Minibinder variants against a bacterial HU family DNA-binding protein

The target is an HU family DNA-binding protein from bacteria.

Target sequence: MNKGELVEQVSNWTGLTKKASREAVEAIASVITDTLATGEKVTLVGFGTFKVMQRKARTGRNPQTGQSIQIPAKKVPRFRPGKDLKDRV

Starting binder sequence: SEEEELIELIRLDFGRNHRKMLRIVDEDPNMSPKEIKQAGKRAAKAFEKTMFKIVKKVKDKKMKSKLEAIIFFMALILQALAVLEARKRANQ

Structure prediction before any mutation:
């Protein structure tokens, strides 16, 4: 399902025009993105949580030279499904 | 079908809560962007409360889970619509 197909489905479910549905869908993505950018999570009760997780820094090896390299910590966005969603799939 | 009937009820109650939110915002031109977002949150909660109560009675677990996901997503849409209204007010 691409964004256009999602917008169509939202329009069908809500009765909003396709334009209004597109604006609403785009607003959801912005709200989630901006919230995660501040370090906060988006908790969707009964569905799951969008949050930022930190992958810890670690030491690796350059496979071509064998030299030790530092792999820095990285923040990654993640969706954590809730129990109800996991039980239904 | 039961699923189609329940989806129609969900759509009608979504529309009712959306129109109520818009009326509240339109009737108070001095409502702040923050207050507009809060009105959207209340509309979303009212919609969820009503629809989850109805869907709670559905016996088919697969249908129930699908309908709950739809209700939840539409509640997010209500909040997003309020955010759009708040942005429009803030840019006046």
């Amino acid at each position: 399902m691409n964004k256009g197909e999602l917008v169509e489905q939202v329009s069908n479910w809500t009765g909003l025009t396709k334009k209004a549905s597109r604006e609403a869908v785009e607003a959801i993505a912005s709200v989630i993105t901006d919230t995660l950018a501040t370090g906060e999570k988006v908790t969707l009760v009964g569905f799951g949580t969008f949050k930022v997780m930190q992958r810890k820094a670690r030491t690796g090896r350059n496979p071509q030279t064998g030299q030790s390299i530092q792999i820095p910590a990285k923040k990654v966005p993640r969706f954590r499904p809730g129990k109800d969603l996991k039980d239904r799939v | 079908s039961e699923e189609e009937e329940l989806i129609e009820l969900i759509r009608l109650d979504f529309g009712r809560n959306h129109r109520k939110m818009l009326r509240i915002v339109d009737e108070d031109p001095n409502m702040s962007p923050k207050e507009i977002k809060q009105a959207g949150k209340r509309a979303a909660k009212a919609f969820e409360k009503t629809m989850f109560k109805i869907v709670k009675k559905v016996k088919d677990k697969k249908m129930k889970s699908k309908l709950e996901a739809i209700i939840f997503f539409m509640a997010l849409i209500l909040q997003a619509l309020a955010v759009l209204e708040a942005r429009k007010r803030a840019n006046q």

All structures and binding effects described here are computed predictions, not measurements.

1. The first design makes two mutations in the starting binder, H18F in helix 1 and K61E in helix 3. H18 only grazes target L16, and K61 has no consistent contact. Carrying both, the binder is predicted to attach less firmly, so the starting sequence remains the baseline. The variant cannot be placed reliably on the target, and neither mutation can be singled out as the cause.

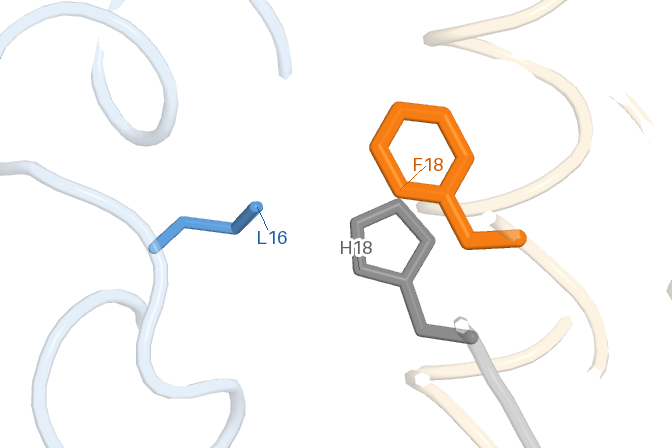
Binder mutation H18F beside target L16, with the old side chain in gray, the new one in orange and the target residue in blue. In every panel, a dashed line is a polar contact in that particular model; a bond that most other predictions lack is treated as absent in the text.

2. K61P alone replaces the same helix 3 lysine, which has no steady partner on the target. The predicted affinity comes out about even with the baseline, and the mutation is not kept. P61 makes no steady contact either. Proline often disrupts a helix, but this position appears to tolerate it.

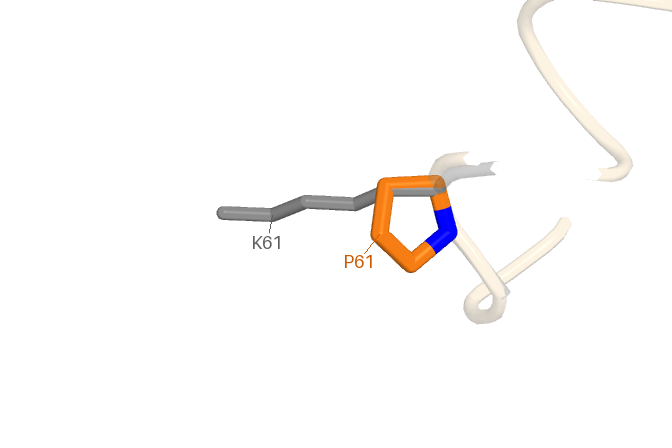
K61P, with the old binder laid onto the new pose and no target residue close enough to draw.

3. I70R puts a charged side chain in helix 3, where isoleucine rests against target W13. With it, the modelled complex appears more stable, and this design becomes the baseline. R70 also lies against W13, so the partner is unchanged. Arginine may suit the indole ring because it offers both an aliphatic stem for packing and a positive group capable of a cation–π interaction.

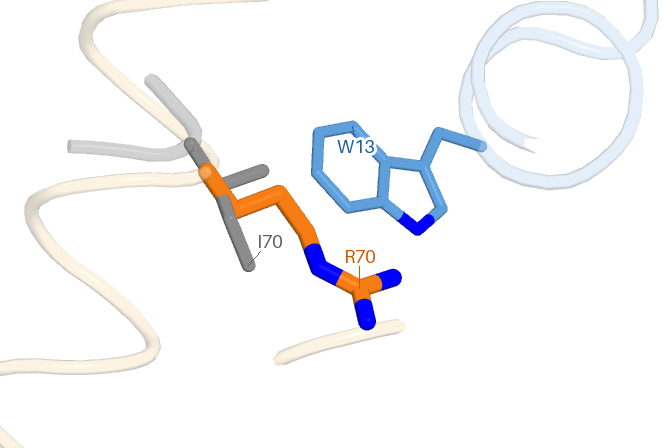
I70R beside target W13.

4. L84Y and R87W bring large aromatics into helix 3. L84 packs against target E23 and A27, while R87 brushes target A27 and S30. The pair is predicted to be affinity-reducing and is dropped. No dependable binding pose emerges. The rings may be too bulky to lie against this target helix, though their separate effects are unknown.

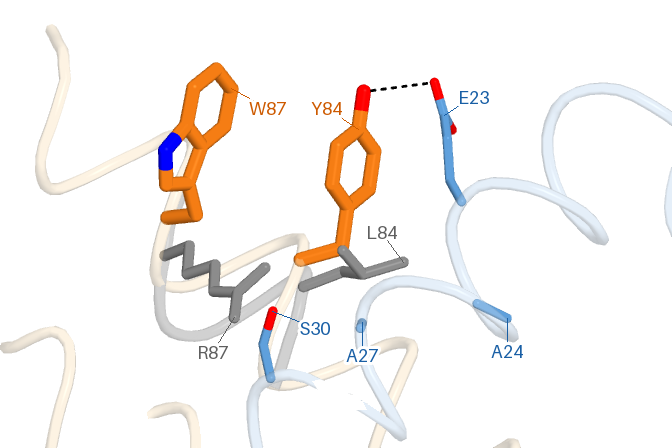
L84Y and R87W with target E23, A24, A27 and S30.

5. R11I in helix 1 is paired with I77G in helix 3. R11 lightly touches target N12, W13 and T14, and I77 sits among target V10, A24 and I28. There is reason to expect much weaker binding, and the baseline stands. The variant's placement is uncertain. Glycine removes a side chain from a hydrophobic patch and tends to destabilize helices, which makes it a plausible cause, but R11I may contribute too.

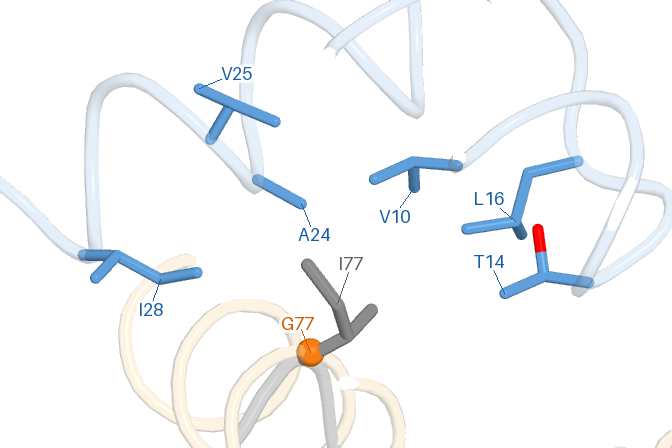
I77G, with the variant laid onto the earlier design's pose, among target V10, T14, L16, A24, V25 and I28.

6. A69T adds a hydroxyl and a methyl group to a helix 3 alanine that has no steady target contact. Carrying it, the binder is expected to attach about as firmly as the baseline, which is retained. T69 just reaches target R88, and binder R11 now packs against target T14. These changes seem too marginal to matter here.

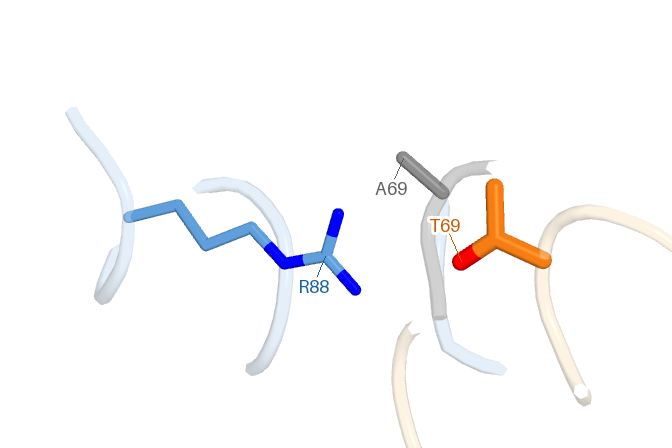
A69T near target R88.

7. R70F puts an aromatic ring in place of the arginine that lies against target W13. Its predicted affinity comes out far behind the baseline, so R70 stays. No reliable pose is found to show how the ring would sit. With both isoleucine and phenylalanine trailing arginine, this site probably rewards charge or flexible reach more than hydrophobicity.

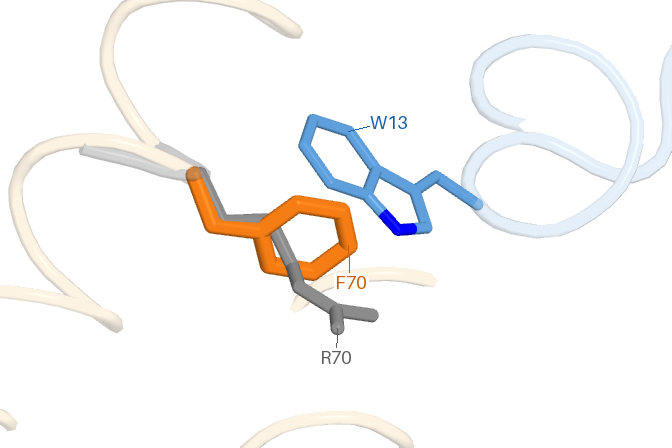
R70F beside target W13, with the variant laid onto the earlier design's pose.

8. F14I in helix 1 comes with E68L in helix 3. F14 rests on target T14, whereas E68 has no regular partner. The computed complex appears far less stable than the baseline, and both mutations are discarded. The binding geometry is unresolved. Isoleucine may be a poor substitute for the broad phenyl ring, although the loss of charge at position 68 could also matter.

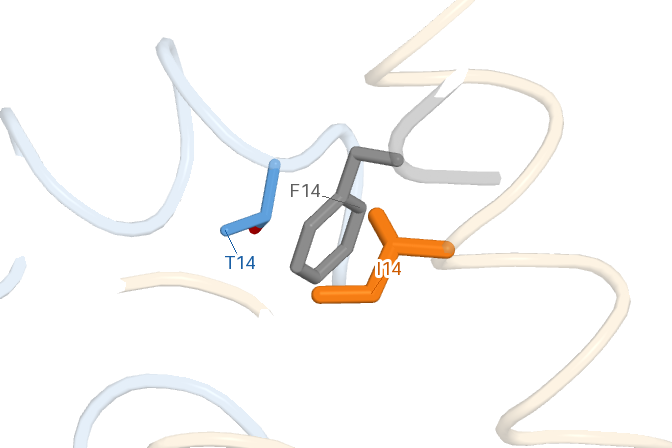
F14I next to target T14.

9. L76D and L84H make two helix 3 leucines polar. L76 contacts target I28, and L84 contacts target E23 and A27. The prediction marks the pair as affinity-reducing, leaving the baseline unchanged. The variant has no well-defined pose. Burying aspartate beside target I28 would probably be costly, but that cost cannot be separated from the effect of the histidine.

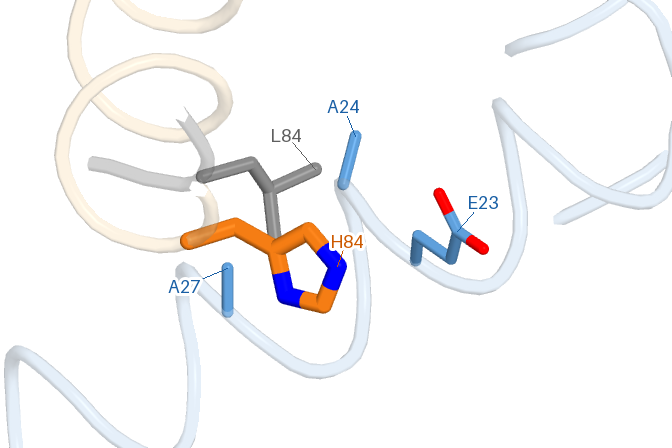
L84H with target E23, A24 and A27.

10. F72S exchanges a large helix 3 ring, packed against target L44 and V45, for a small polar side chain. There is reason to expect that it makes binding much stronger, and the new baseline carries both I70R and F72S. S72 still touches L44 and V45, and it adds hydrogen bonds to the backbone of target T43 and V45. Binder R11 also gains packing against target W13 and T14. The target strand and its adjoining loop apparently expose backbone groups that a hydroxyl can satisfy and a phenyl ring cannot.

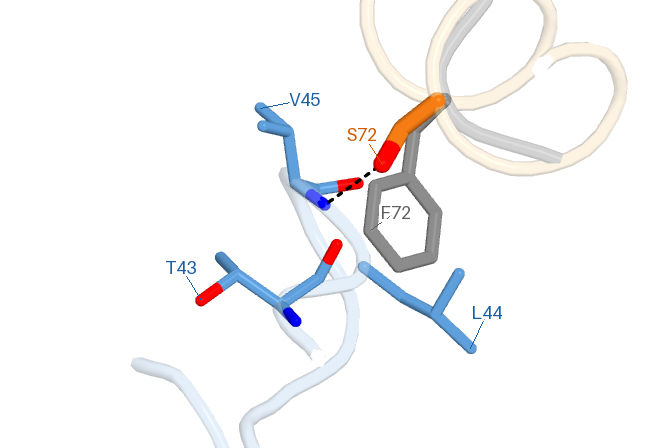
F72S with target T43, L44 and V45, the old binder laid onto the new pose.

11. F14V shrinks the helix 1 residue that now spans target T14 and L16. Carrying it, the binder is predicted to attach far less firmly, so F14 is kept. V14 touches T14 but no longer reaches L16. The position seems to need the reach and flat surface of the ring, which also fits the result for F14I in design 8.

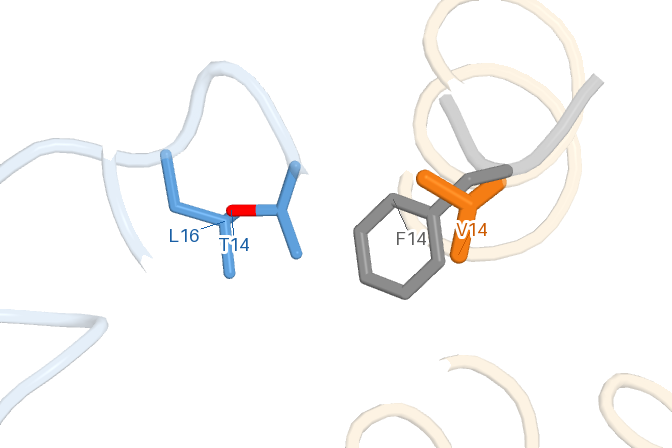
F14V beside target T14 and L16.

12. S72N substitutes a longer polar side chain for the serine, which hydrogen-bonds to the backbone of target T43 and V45 and packs against target L44 and V45. The predicted affinity comes out behind the baseline, and serine stays. N72 keeps those interactions and binder A69 gains contact with target V45, but binder L76 loses target L44. The larger amide may disturb nearby packing even while it satisfies the backbone.

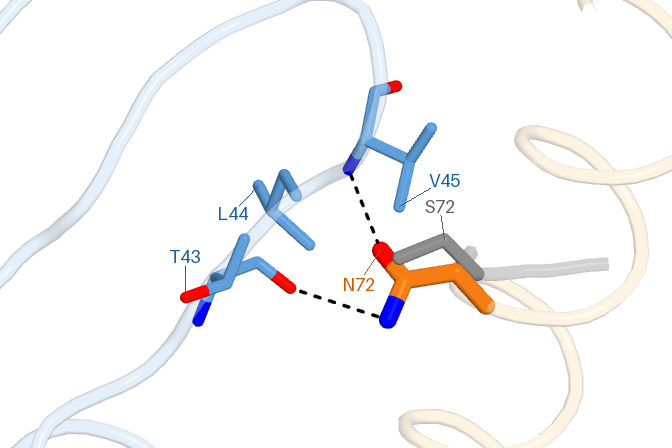
S72N with target T43, L44 and V45.

13. K37R in helix 2 accompanies I77M in helix 3. K37 forms a salt bridge with target D34, and I77 nestles against target V10, A24 and I28. The modelled complex appears less stable, and neither mutation is carried forward. R37 only skims D34, while M77 keeps V10 and I28 but loses A24. Each substitution is conservative yet gives up an interaction, so either could explain the decline.

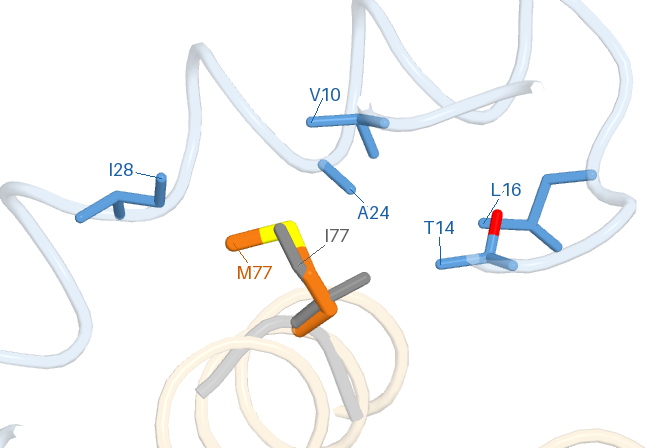
I77M among target V10, T14, L16, A24 and I28.

14. R11L and K41N remove positive charges from helices 1 and 2. R11 lies against target W13 and T14, and K41 forms a salt bridge with target E40. The combination is computed to be affinity-reducing and is set aside. L11 retains only T14, N41 has no steady contact, and binder A80 loses target A27. Shorter reach at position 11 and the missing salt bridge are both plausible causes.

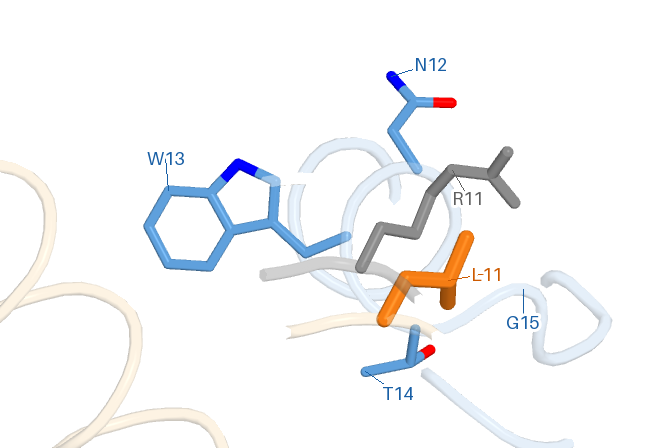
R11L near target N12, W13, T14 and G15.

15. S72V places a branched, nonpolar side chain where serine bonds to the backbone of target T43 and V45. Binding is expected to be much weaker, and the baseline holds. V72 packs against target L44 and V45, but the hydrogen bonds are gone. Together with phenylalanine and asparagine, valine suggests that hydrogen bonding matters most at this position, with small size a further advantage.

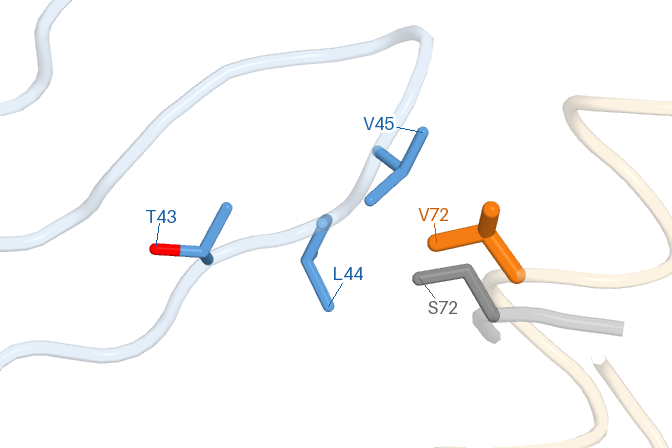
S72V with target T43, L44 and V45.

16. A80L enlarges a helix 3 alanine that faces target A24 and A27. Carrying it, the binder is predicted to hold the target far less firmly, so A80 remains. L80 keeps both partners and adds target I28 and V31. Elsewhere, however, binder K37 loses its salt bridge to target D34, S72 its hydrogen bond to target T43, and F73 its contact with target I28. The leucine probably acts as a wedge between closely fitted helices, gaining local contacts at the expense of the wider interface.

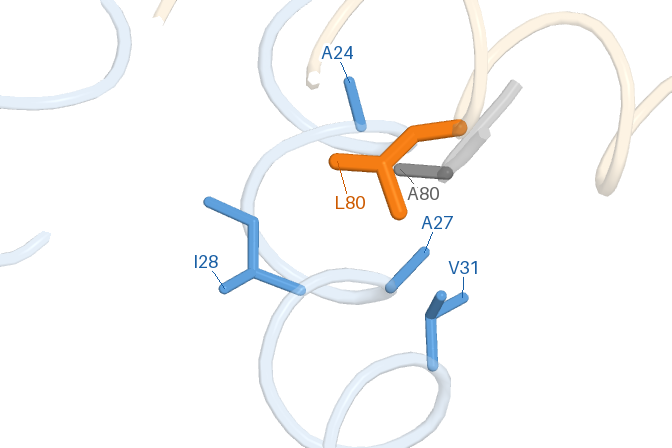
A80L among target A24, A27, I28 and V31.

17. A69T and L84V both lie in helix 3. A69 now grazes target V45, and L84 packs against target E23 and A27. The predicted affinity comes out ahead of the baseline, and both mutations are kept. T69 hydrogen-bonds to the backbone of target V45, while V84 retains only E23. Binder E68 gains contact with target V45, and binder F73 trades target V10, W13 and I28 for L44 and F47. The gain may reflect a closer fit along the target's strand and loop. A69T alone makes little predicted difference in design 6, but that design still has F72, so neither mutation can take sole credit here.

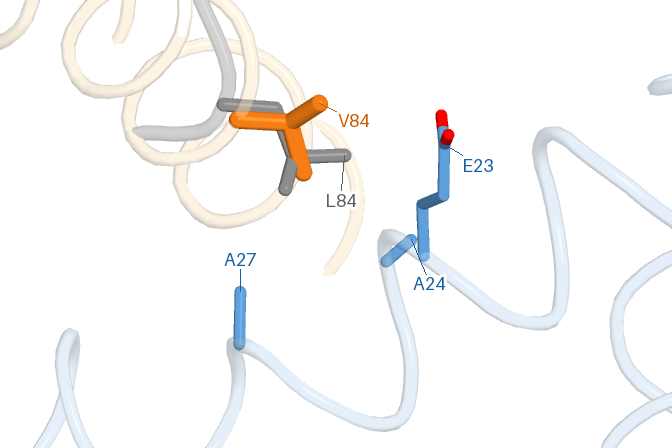
L84V with target E23, A24 and A27.

Design 17 is the best overall. It carries A69T, I70R, F72S and L84V, and is predicted to bind far better than the starting binder.

Final binder sequence: SEEEELIELIRLDFGRNHRKMLRIVDEDPNMSPKEIKQAGKRAAKAFEKTMFKIVKKVKDKKMKSKLETRISFMALILQALAVVEARKRANQ

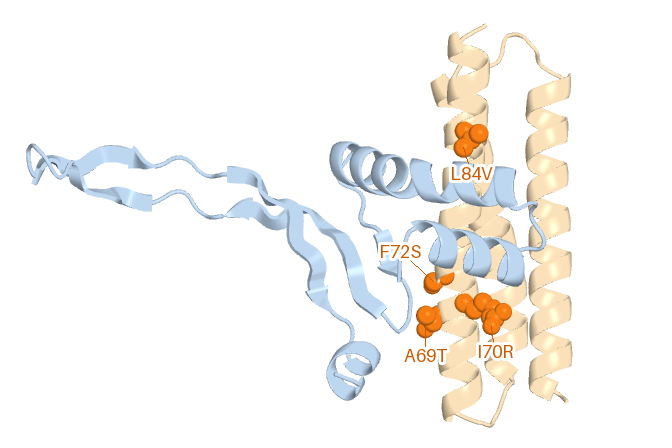
The whole final complex, with the target in pale blue, the binder in pale orange and the side chains that differ from the start as orange spheres.

Against this target, the predictions favor a binder whose helix 3 combines hydrophobic packing with hydrogen bonds to the backbone around target V45. The clearest preferences are a small hydroxyl side chain at binder position 72, arginine at 70 against target W13, alanine at 80 opposite target A24 and A27, and, in helix 1, phenylalanine at 14 across target T14 and L16. Threonine at 69 and valine at 84 are favored as a pair.

Other preferences rest on paired mutations and are less certain. They point to keeping binder L76 and I77 on the hydrophobic surface around target I28, binder R11 beside target T14, and the helix 2 lysines K37 and K41 opposite target D34 and E40.

The predictions disfavor nonpolar residues at binder positions 70 and 72, a smaller side chain at 14 and added bulk at 80. More tentatively, they argue against a charge at 76, glycine at 77 and large aromatics at 84 and 87. Extra contacts at one position are not enough to improve predicted binding when they cost interactions elsewhere.